The target was a DUF371 domain-containing protein from the archaeal group Thermoproteota. Its binding site comprised a largely hydrophobic face of beta strands, an adjacent helix and surrounding loops bearing several charged residues.

Target sequence: MNPSKGCALIAVDVVRARGHRNVRALHRTTLEITRDDYLTPRGDCILGVSADKAAAHLSREVREVLRRPLSVLVLVLESGGVRDVVLAQGSERLSLSDERRIVVRRSSYVAGDTIGVRANKAAVDIDRRLVERLRRGEELVAYVIALDIGEVLRRAGYEAPSEG

Starting minibinder, 89 residues: MKGYKELTKKQQANIKKSLFIGYILLLFGKPNEVDDLVDIDVDRIFPNSKKLRKFHKKKIKKAFKKLMKGGKPPTLKEFLKEIDKIMNE

Structure prediction before any mutation:
Amino acid sequence: MNPSKGCALIAVDVVRARGHRNVRALHRTTLEITRDDYLTPRGDCILGVSADKAAAHLSREVREVLRRPLSVLVLVLESGGVRDVVLAQGSERLSLSDERRIVVRRSSYVAGDTIGVRANKAAVDIDRRLVERLRRGEELVAYVIALDIGEVLRRAGYEAPSEG
Amino acid sequence: MKGYKELTKKQQANIKKSLFIGYILLLFGKPNEVDDLVDIDVDRIFPNSKKLRKFHKKKIKKAFKKLMKGGKPPTLKEFLKEIDKIMNE
């Protein structure tokens, strides 16, 4: 609607999903939130099902900031007051095109579902108290926070502003 | 000793992102995760030199330890000052 003047420093969206009795959160390199309403024990990267948004459905502002060269993802996961934080890099290579899921990866690999790369956590690293609430079927709320750290540096005077 | 100014623009961007993630970890009260982040990222930046990895890990960890002095989260200004030192040495 209102394009920022190309200077949005931060963008936030919220993804709401549900836990599931088959949430195991044991995958070592990824974590996932899916719009699918089913989960088998083999889906060990999945933290939540029946999500209201996949990568393609994130707000335009979040999708724009995450694709900037100096962008960072802060993913805050919450269920019943228990919270965990996943930090990852955005990337110009993100397409944010997938309509079924959201994936954060420890690696640099990008697919249409990827919203962050080089993350500090995968599913196995998520607080087990949070995972236990999700195994009971409680709601998962994911705050998707995109930061333009290049813009932070420019506004603080550490890099010359680009004339545009 | 090879510094961050001698890295490609892409490598510099990657390290700036990682350092900022380290700052966010301090703000969330997770300073023990900063050392692991630094180890992983320095290994990726300097894969072929044990000497460079050791030097830069020590330098960055010392900076984050300084930022944790006093037991409260550092301000953005304090963080940016330390990052400027790291990137310009």
């Amino acid at each position: 609607m209102n394009p920022s003047k190309g200077c949005a420093l931060i963008a936030v969206d919220v993804v709401r999903a549900r836990g599931h009795r088959n949430v195991r959160a044991l995958h070592r390199t990824t974590l996932e939130i899916t719009r699918d309403d089913y989960l088998t024990p083999r889906g060990d990267c999945i933290l939540g099902v029946s999500a209201d948004k996949a990568a393609a459905h994130l707000s335009r502002e979040v999708r724009e900031v995450l694709r900037r060269p100096l962008s960072v993802l802060v993913l805050v996961l919450e269920s019943g007051g228990v919270r965990d934080v996943v930090l990852a890099q955005g990337s110009e290579r993100l397409s944010l095109s997938d309509e079924r899921r959201i994936v954060v990866r420890r690696s640099s690999y990008v697919a249409g579902d990827t919203i962050g790369v080089r993350a500090n956590k995968a599913a196995v690293d998520i607080d087990r108290r949070l995972v236990e609430r999700l195994r009971r079927g409680e709601e998962l709320v994911a705050y998707v926070i995109a930061l333009d750290i290049g813009e932070v540096l420019r506004r603080a005077g550490y890099e010359a502003p680009s004339e545009g | 000793m090879k510094g961050y100014k001698e890295l490609t623009k892409k490598q510099q961007a990657n390290i700036k992102k990682s350092l900022f993630i380290g700052y966010i970890l301090l703000l969330f009260g997770k300073p023990n995760e900063v050392d692991d982040l630094v180890d992983i990222d320095v290994d990726r930046i300097f894969p072929n030199s044990k000497k460079l990895r050791k030097f830069h890990k020590k330098k960055i960890k010392k900076a984050f330890k300084k930022l944790m002095k006093g037991g409260k989260p550092p301000t953005l200004k304090e963080f940016l000052k330390e990052i400027d030192k790291i990137m310009n040495e």

All structures and binding effects described here came from computation rather than measurement. Each round changed the running best, initially the starting binder, and was compared with it.

## Round 1: Glu33Asp

Glu33Asp shortened an acidic side chain in the binder's second helix. Its original contacts were unknown, because the starting design could not be placed reliably on the target. The change was predicted to be harmful and was dropped. The variant's placement was also uncertain, leaving no contacts to explain the result.

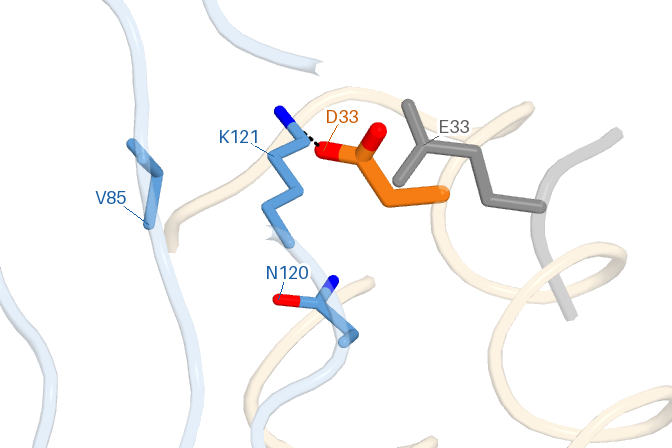
Glu33Asp with target Val85, Asn120 and Lys121; close-ups show the old side chain gray, the new one orange and target residues blue. Only one of the repeated predictions is pictured each time, with dashes for its possible hydrogen bonds; only those that persist from model to model count as bonds in the text.

## Round 2: Ile24Met

Ile24Met replaced a branched side chain in the first helix, again without assignable contacts. Predicted binding improved, and the variant became the running best. It adopted a defined position, with Met24 against target Val74 and Leu87. Methionine's longer, flexible chain probably reached this hydrophobic surface more easily.

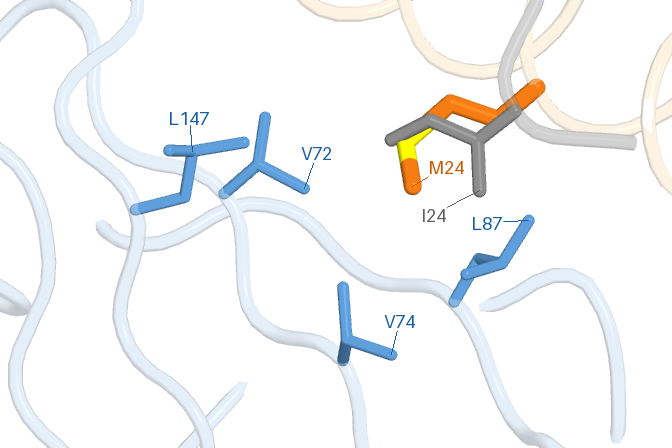
Ile24Met with target Val72, Val74, Leu87 and Leu147.

## Round 3: Lys17Leu

Lys17Leu removed a first-helix lysine that hydrogen-bonded to the target backbone at Pro69 and Gly90 and lay against Pro69, Leu70, Gln89 and Ile149. The calculation strongly disfavored the change, and it was discarded. No reliable binding mode remained, perhaps because the shorter, branched leucine could not follow lysine's path.

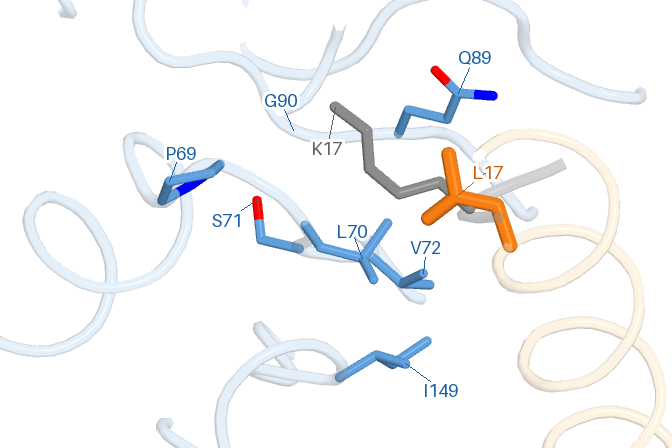
Lys17Leu with target Pro69, Leu70, Gln89, Gly90 and Ile149.

## Round 4: Lys17Asn

Lys17Asn exchanged the same backbone-bonding lysine for a small amide. Predicted binding was greatly reduced, so lysine stayed. The binder again lacked a dependable placement. Asparagine can donate hydrogen bonds, but presumably offered too little reach and nonpolar surface.

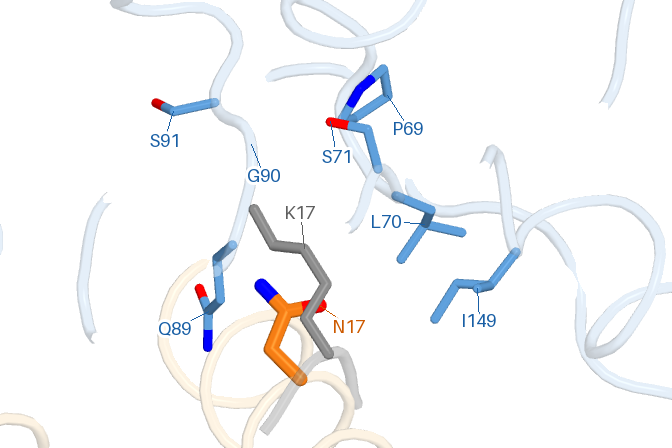
Lys17Asn, overlaid on the earlier pose, with target Pro69, Leu70, Gln89 and Gly90.

## Round 5: Met24Val

Met24Val shortened the binder residue touching target Val74 and Leu87. The variant was predicted to bind far more weakly and was set aside. Its position was uncertain, as with isoleucine, suggesting that short side chains branched near the backbone fitted poorly here.

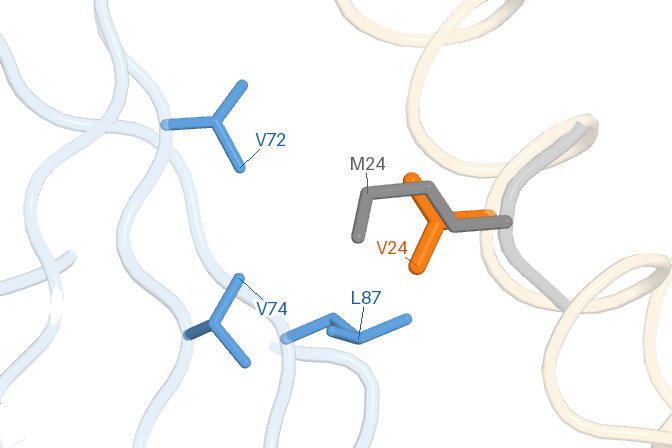
Met24Val, overlaid on the earlier pose, with target Val72, Val74 and Leu87.

## Round 6: Ile83Tyr

Ile83Tyr enlarged a fourth-helix residue resting on target Tyr158. Predicted binding was essentially unchanged, and isoleucine was retained. Tyr83 met target Leu153 instead, while binder Phe28 shifted from target Leu87 to Val74 and binder Lys17 lost its bond to target Gly90. The rearrangement apparently gave up about as much as it gained.

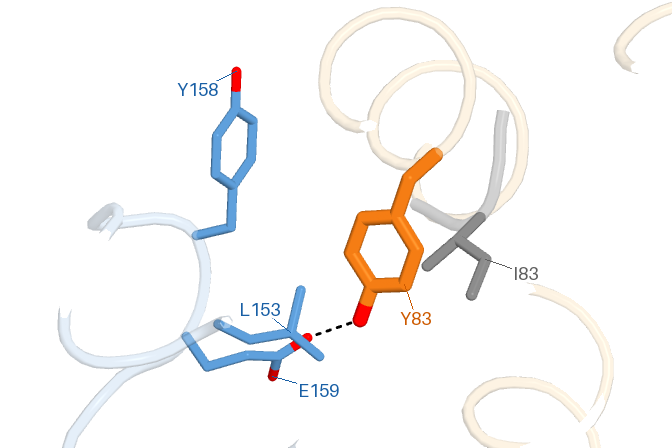
Ile83Tyr with target Leu153, Tyr158 and Glu159.

## Round 7: Lys16Leu

Lys16Leu removed a charge from a first-helix position touching target Leu70. The change was computed to be favorable and joined Met24 in the running best. Leu16 kept that contact and added target Leu153 and Pro161, which binder Phe20 and Gln12, respectively, now also reached. Leucine probably suited this nonpolar patch because it could be buried without stripping water from a charge.

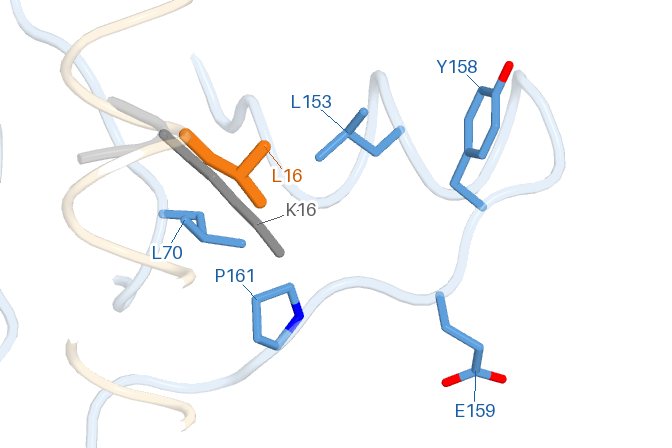
Lys16Leu with target Leu70, Leu153 and Pro161.

## Round 8: Asp41Ala

Asp41Ala removed a second-helix carboxylate that formed a salt bridge with target Arg118. It was predicted to be harmless, but was not adopted. Alanine made no persistent contact, while a salt bridge appeared between binder Lys30 and target Asp84. Either such shifts compensated, or the original bridge contributed little.

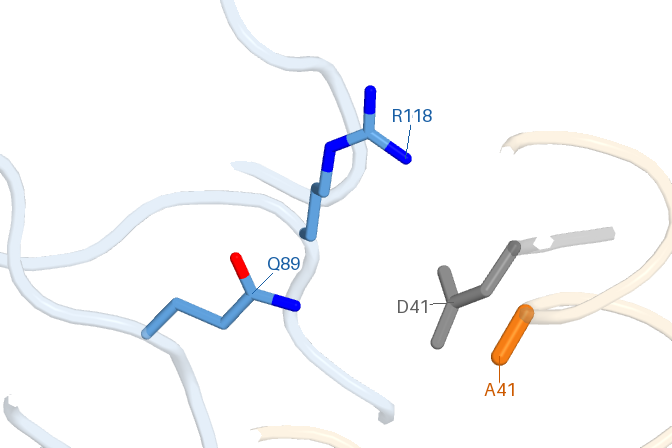
Asp41Ala with target Gln89 and Arg118.

## Round 9: Arg44Leu

Arg44Leu replaced a second-helix arginine lying against the similarly charged target Arg118. The calculation was indifferent, and arginine stayed. Leu44 still touched that target residue without the like-charge pairing, suggesting that the repulsion had cost little.

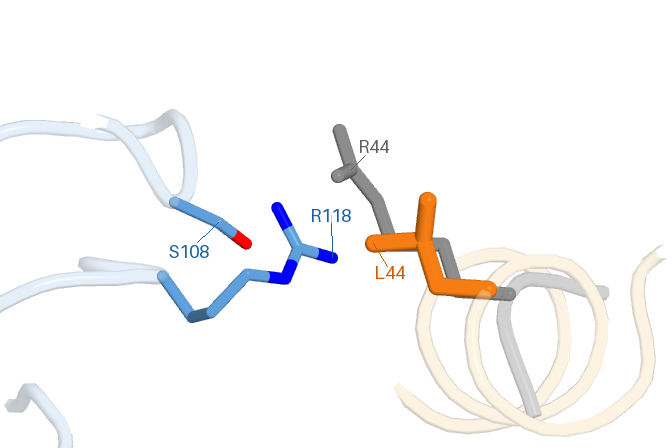
Arg44Leu with target Ser108 and Arg118.

## Round 10: Phe20Ser

Phe20Ser removed a first-helix ring seated on Ile149, Val152 and Leu153 of the target helix. The change was computed to be highly unfavorable and was rejected. No trustworthy complex emerged, most likely because small, polar serine could not cover this hydrophobic patch.

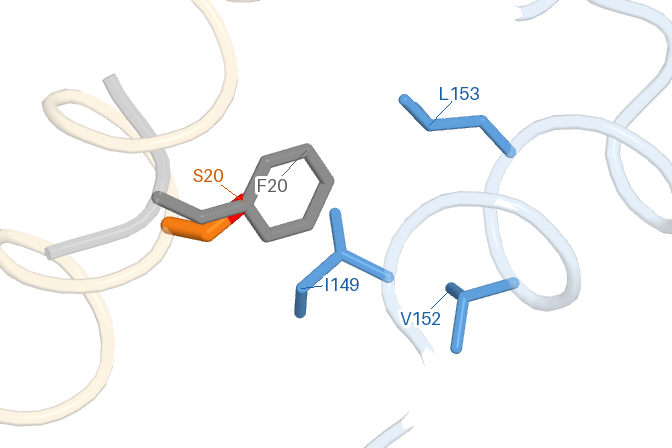
Phe20Ser with target Ile149, Val152 and Leu153.

## Round 11: Leu25Tyr

Leu25Tyr introduced an aromatic ring where the first helix met target Leu87. Predicted binding was sharply reduced, and leucine remained. The variant had no well-defined placement; tyrosine may have been too bulky, or its hydroxyl poorly accommodated.

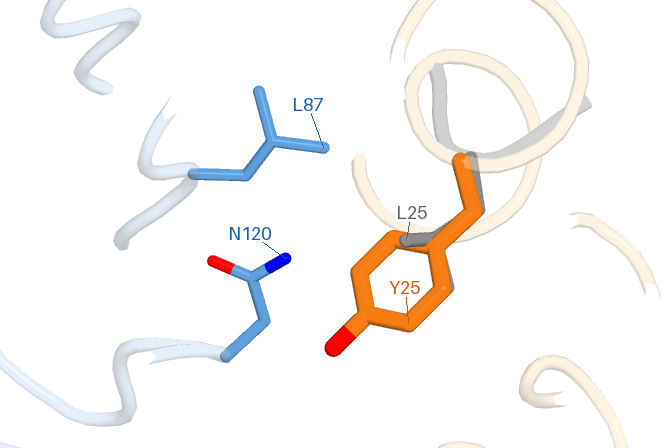
Leu25Tyr with target Leu87 and Asn120.

## Round 12: Met24Arg

Met24Arg put a long, charged side chain at the position contacting target Val74 and Leu87. It was predicted to be very harmful, so methionine was kept. The binding mode became uncertain. Length alone seemed insufficient, as this surface probably also required a nonpolar partner.

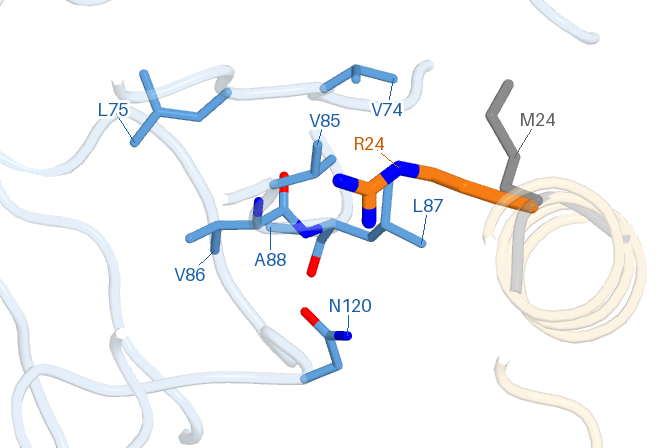
Met24Arg, overlaid on the earlier pose, with target Val74, Val85 and Leu87.

## Round 13: Ile21Lys

Ile21Lys introduced a charge where the first helix touched target Val72, Leu87 and Ala88. The variant was predicted to bind much more tightly and became the running best.

Lys21 kept the same partners. Binder Lys17, Phe28 and Lys30 gained contacts with target Val72, Val76 and Val85, respectively, although some packing elsewhere on target Leu70 and Leu87 was lost. Lysine's hydrocarbon stem may have preserved local packing while letting the helix settle differently, but the contacts did not fully explain so large an effect.

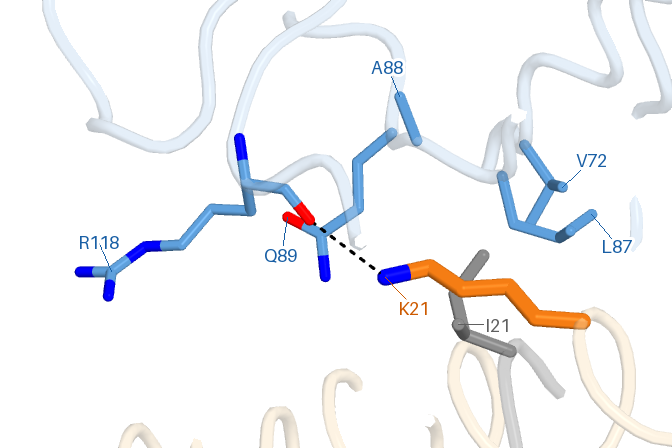
Ile21Lys with target Val72, Leu87, Ala88 and Gln89.

## Round 14: Ile40Trp

Ile40Trp enlarged a second-helix residue touching target Asn120. The change was computed to be roughly neutral and was not carried forward. Trp40 lay against target Arg106 and hydrogen-bonded to its backbone, while binder Arg44 lost its own bond there. One interaction apparently replaced another.

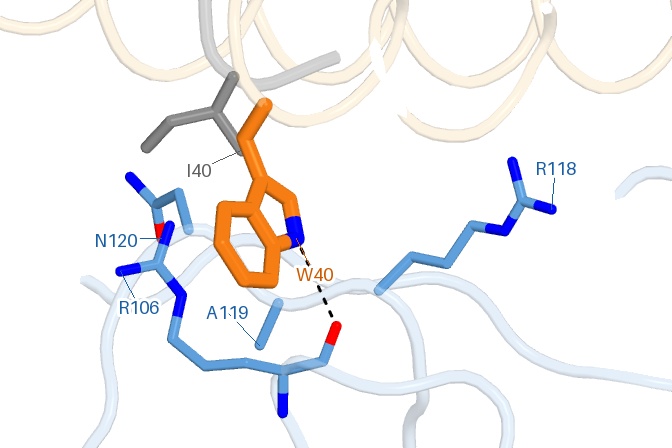
Ile40Trp with target Arg106, Arg118, Ala119 and Asn120.

## Round 15: Asn14Glu

Asn14Glu altered a first-helix residue that only grazed target Gln89. Predicted binding stayed about the same, and the running best stood. Binder Glu14 and Lys21 both hydrogen-bonded to target Gln89, but second-helix contacts with target Asn120 and Arg106 were lost, possibly offsetting the gain.

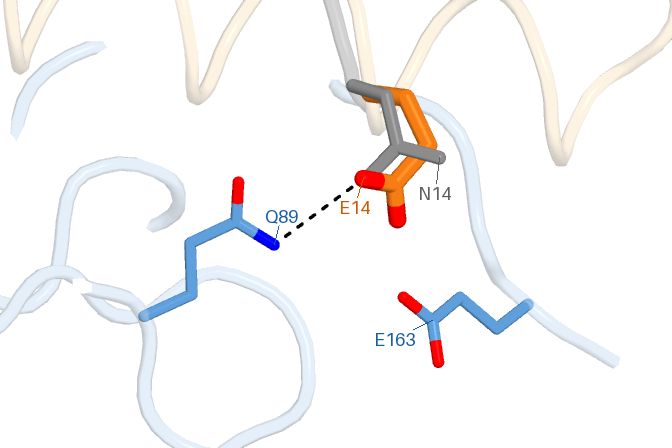
Asn14Glu with target Gln89 and Glu163.

## Round 16: Lys17Met

Lys17Met replaced the lysine that now bonded to the backbone of target Pro69 and touched target Leu70, Val72, Gln89 and Ile149. The change was predicted to be harmless, although lysine was retained. Met17 preserved the packing without the hydrogen bond. A long, unbranched chain therefore seemed more important than charge, though leucine and asparagine had been tested in an earlier design.

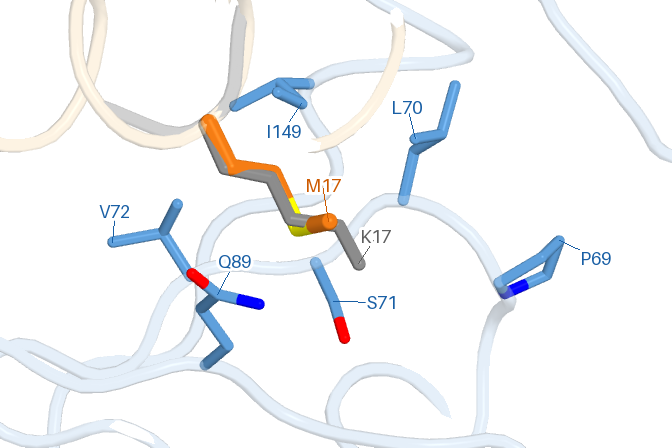
Lys17Met with target Pro69, Leu70, Val72, Gln89 and Ile149.

## Round 17: Lys9Leu

Lys9Leu altered a residue early in the first helix that rested on target loop residues Pro161 and Glu163. It was heavily disfavored by the calculation and was dropped. Leu9 instead touched target Arg16, outside the site, and binder contacts with target Leu153, Val72 and Val85 were lost. Lysine may have helped align the binder with the acidic loop.

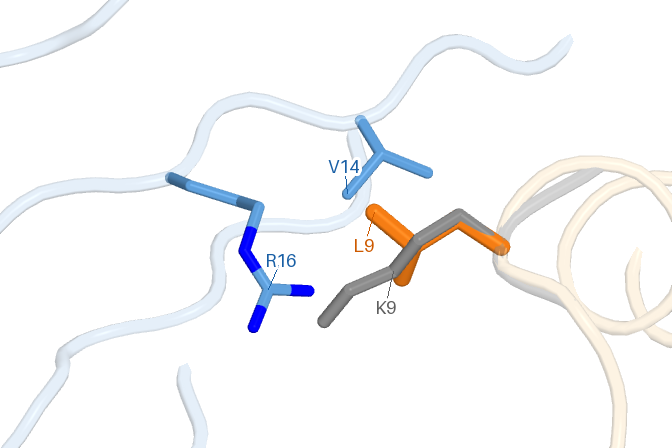
Lys9Leu, with the old binder overlaid on the new pose, beside target Val14 and Arg16.

## The resulting design

The best design carried Lys16Leu/Ile21Lys/Ile24Met. It had a confidently modelled interface and was predicted to bind far more tightly than the start.

Final sequence: MKGYKELTKKQQANILKSLFKGYMLLLFGKPNEVDDLVDIDVDRIFPNSKKLRKFHKKKIKKAFKKLMKGGKPPTLKEFLKEIDKIMNE

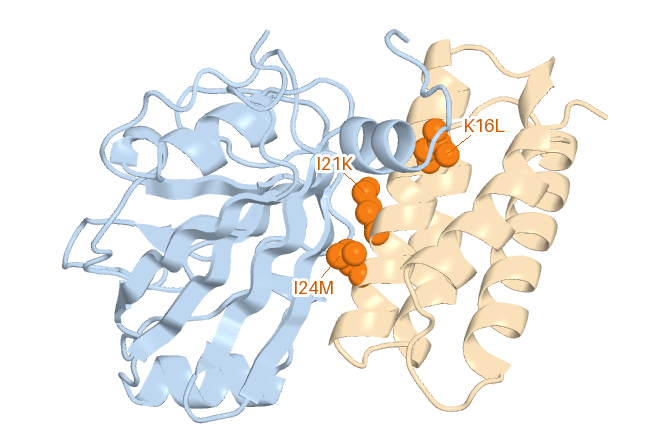
The final complex, with the target pale blue, the binder pale orange and side chains differing from the start as orange spheres.

The predictions favored an interface carried by the binder's first helix. Hydrophobic Leu16 and Phe20 covered the target helix, while Met24, Leu25 and the untested Phe28 covered the strands. Long, unbranched side chains were preferred at several positions: lysine or methionine at 17, lysine at 21 and nonpolar methionine at 24. Lysine was also preferred at 9, beside the target's acidic loop, and glutamate over aspartate at 33, where it formed a salt bridge with target Lys121 in the final model.

The calculations disfavored short or branched residues at binder positions 17 and 24, arginine at 24, a small polar residue at 20, bulky tyrosine at 25 and leucine at 9. The changes tried at 14, 40, 41, 44 and 83 made little difference, suggesting that predicted binding depended more on the fit of the first helix than on extra contacts around it.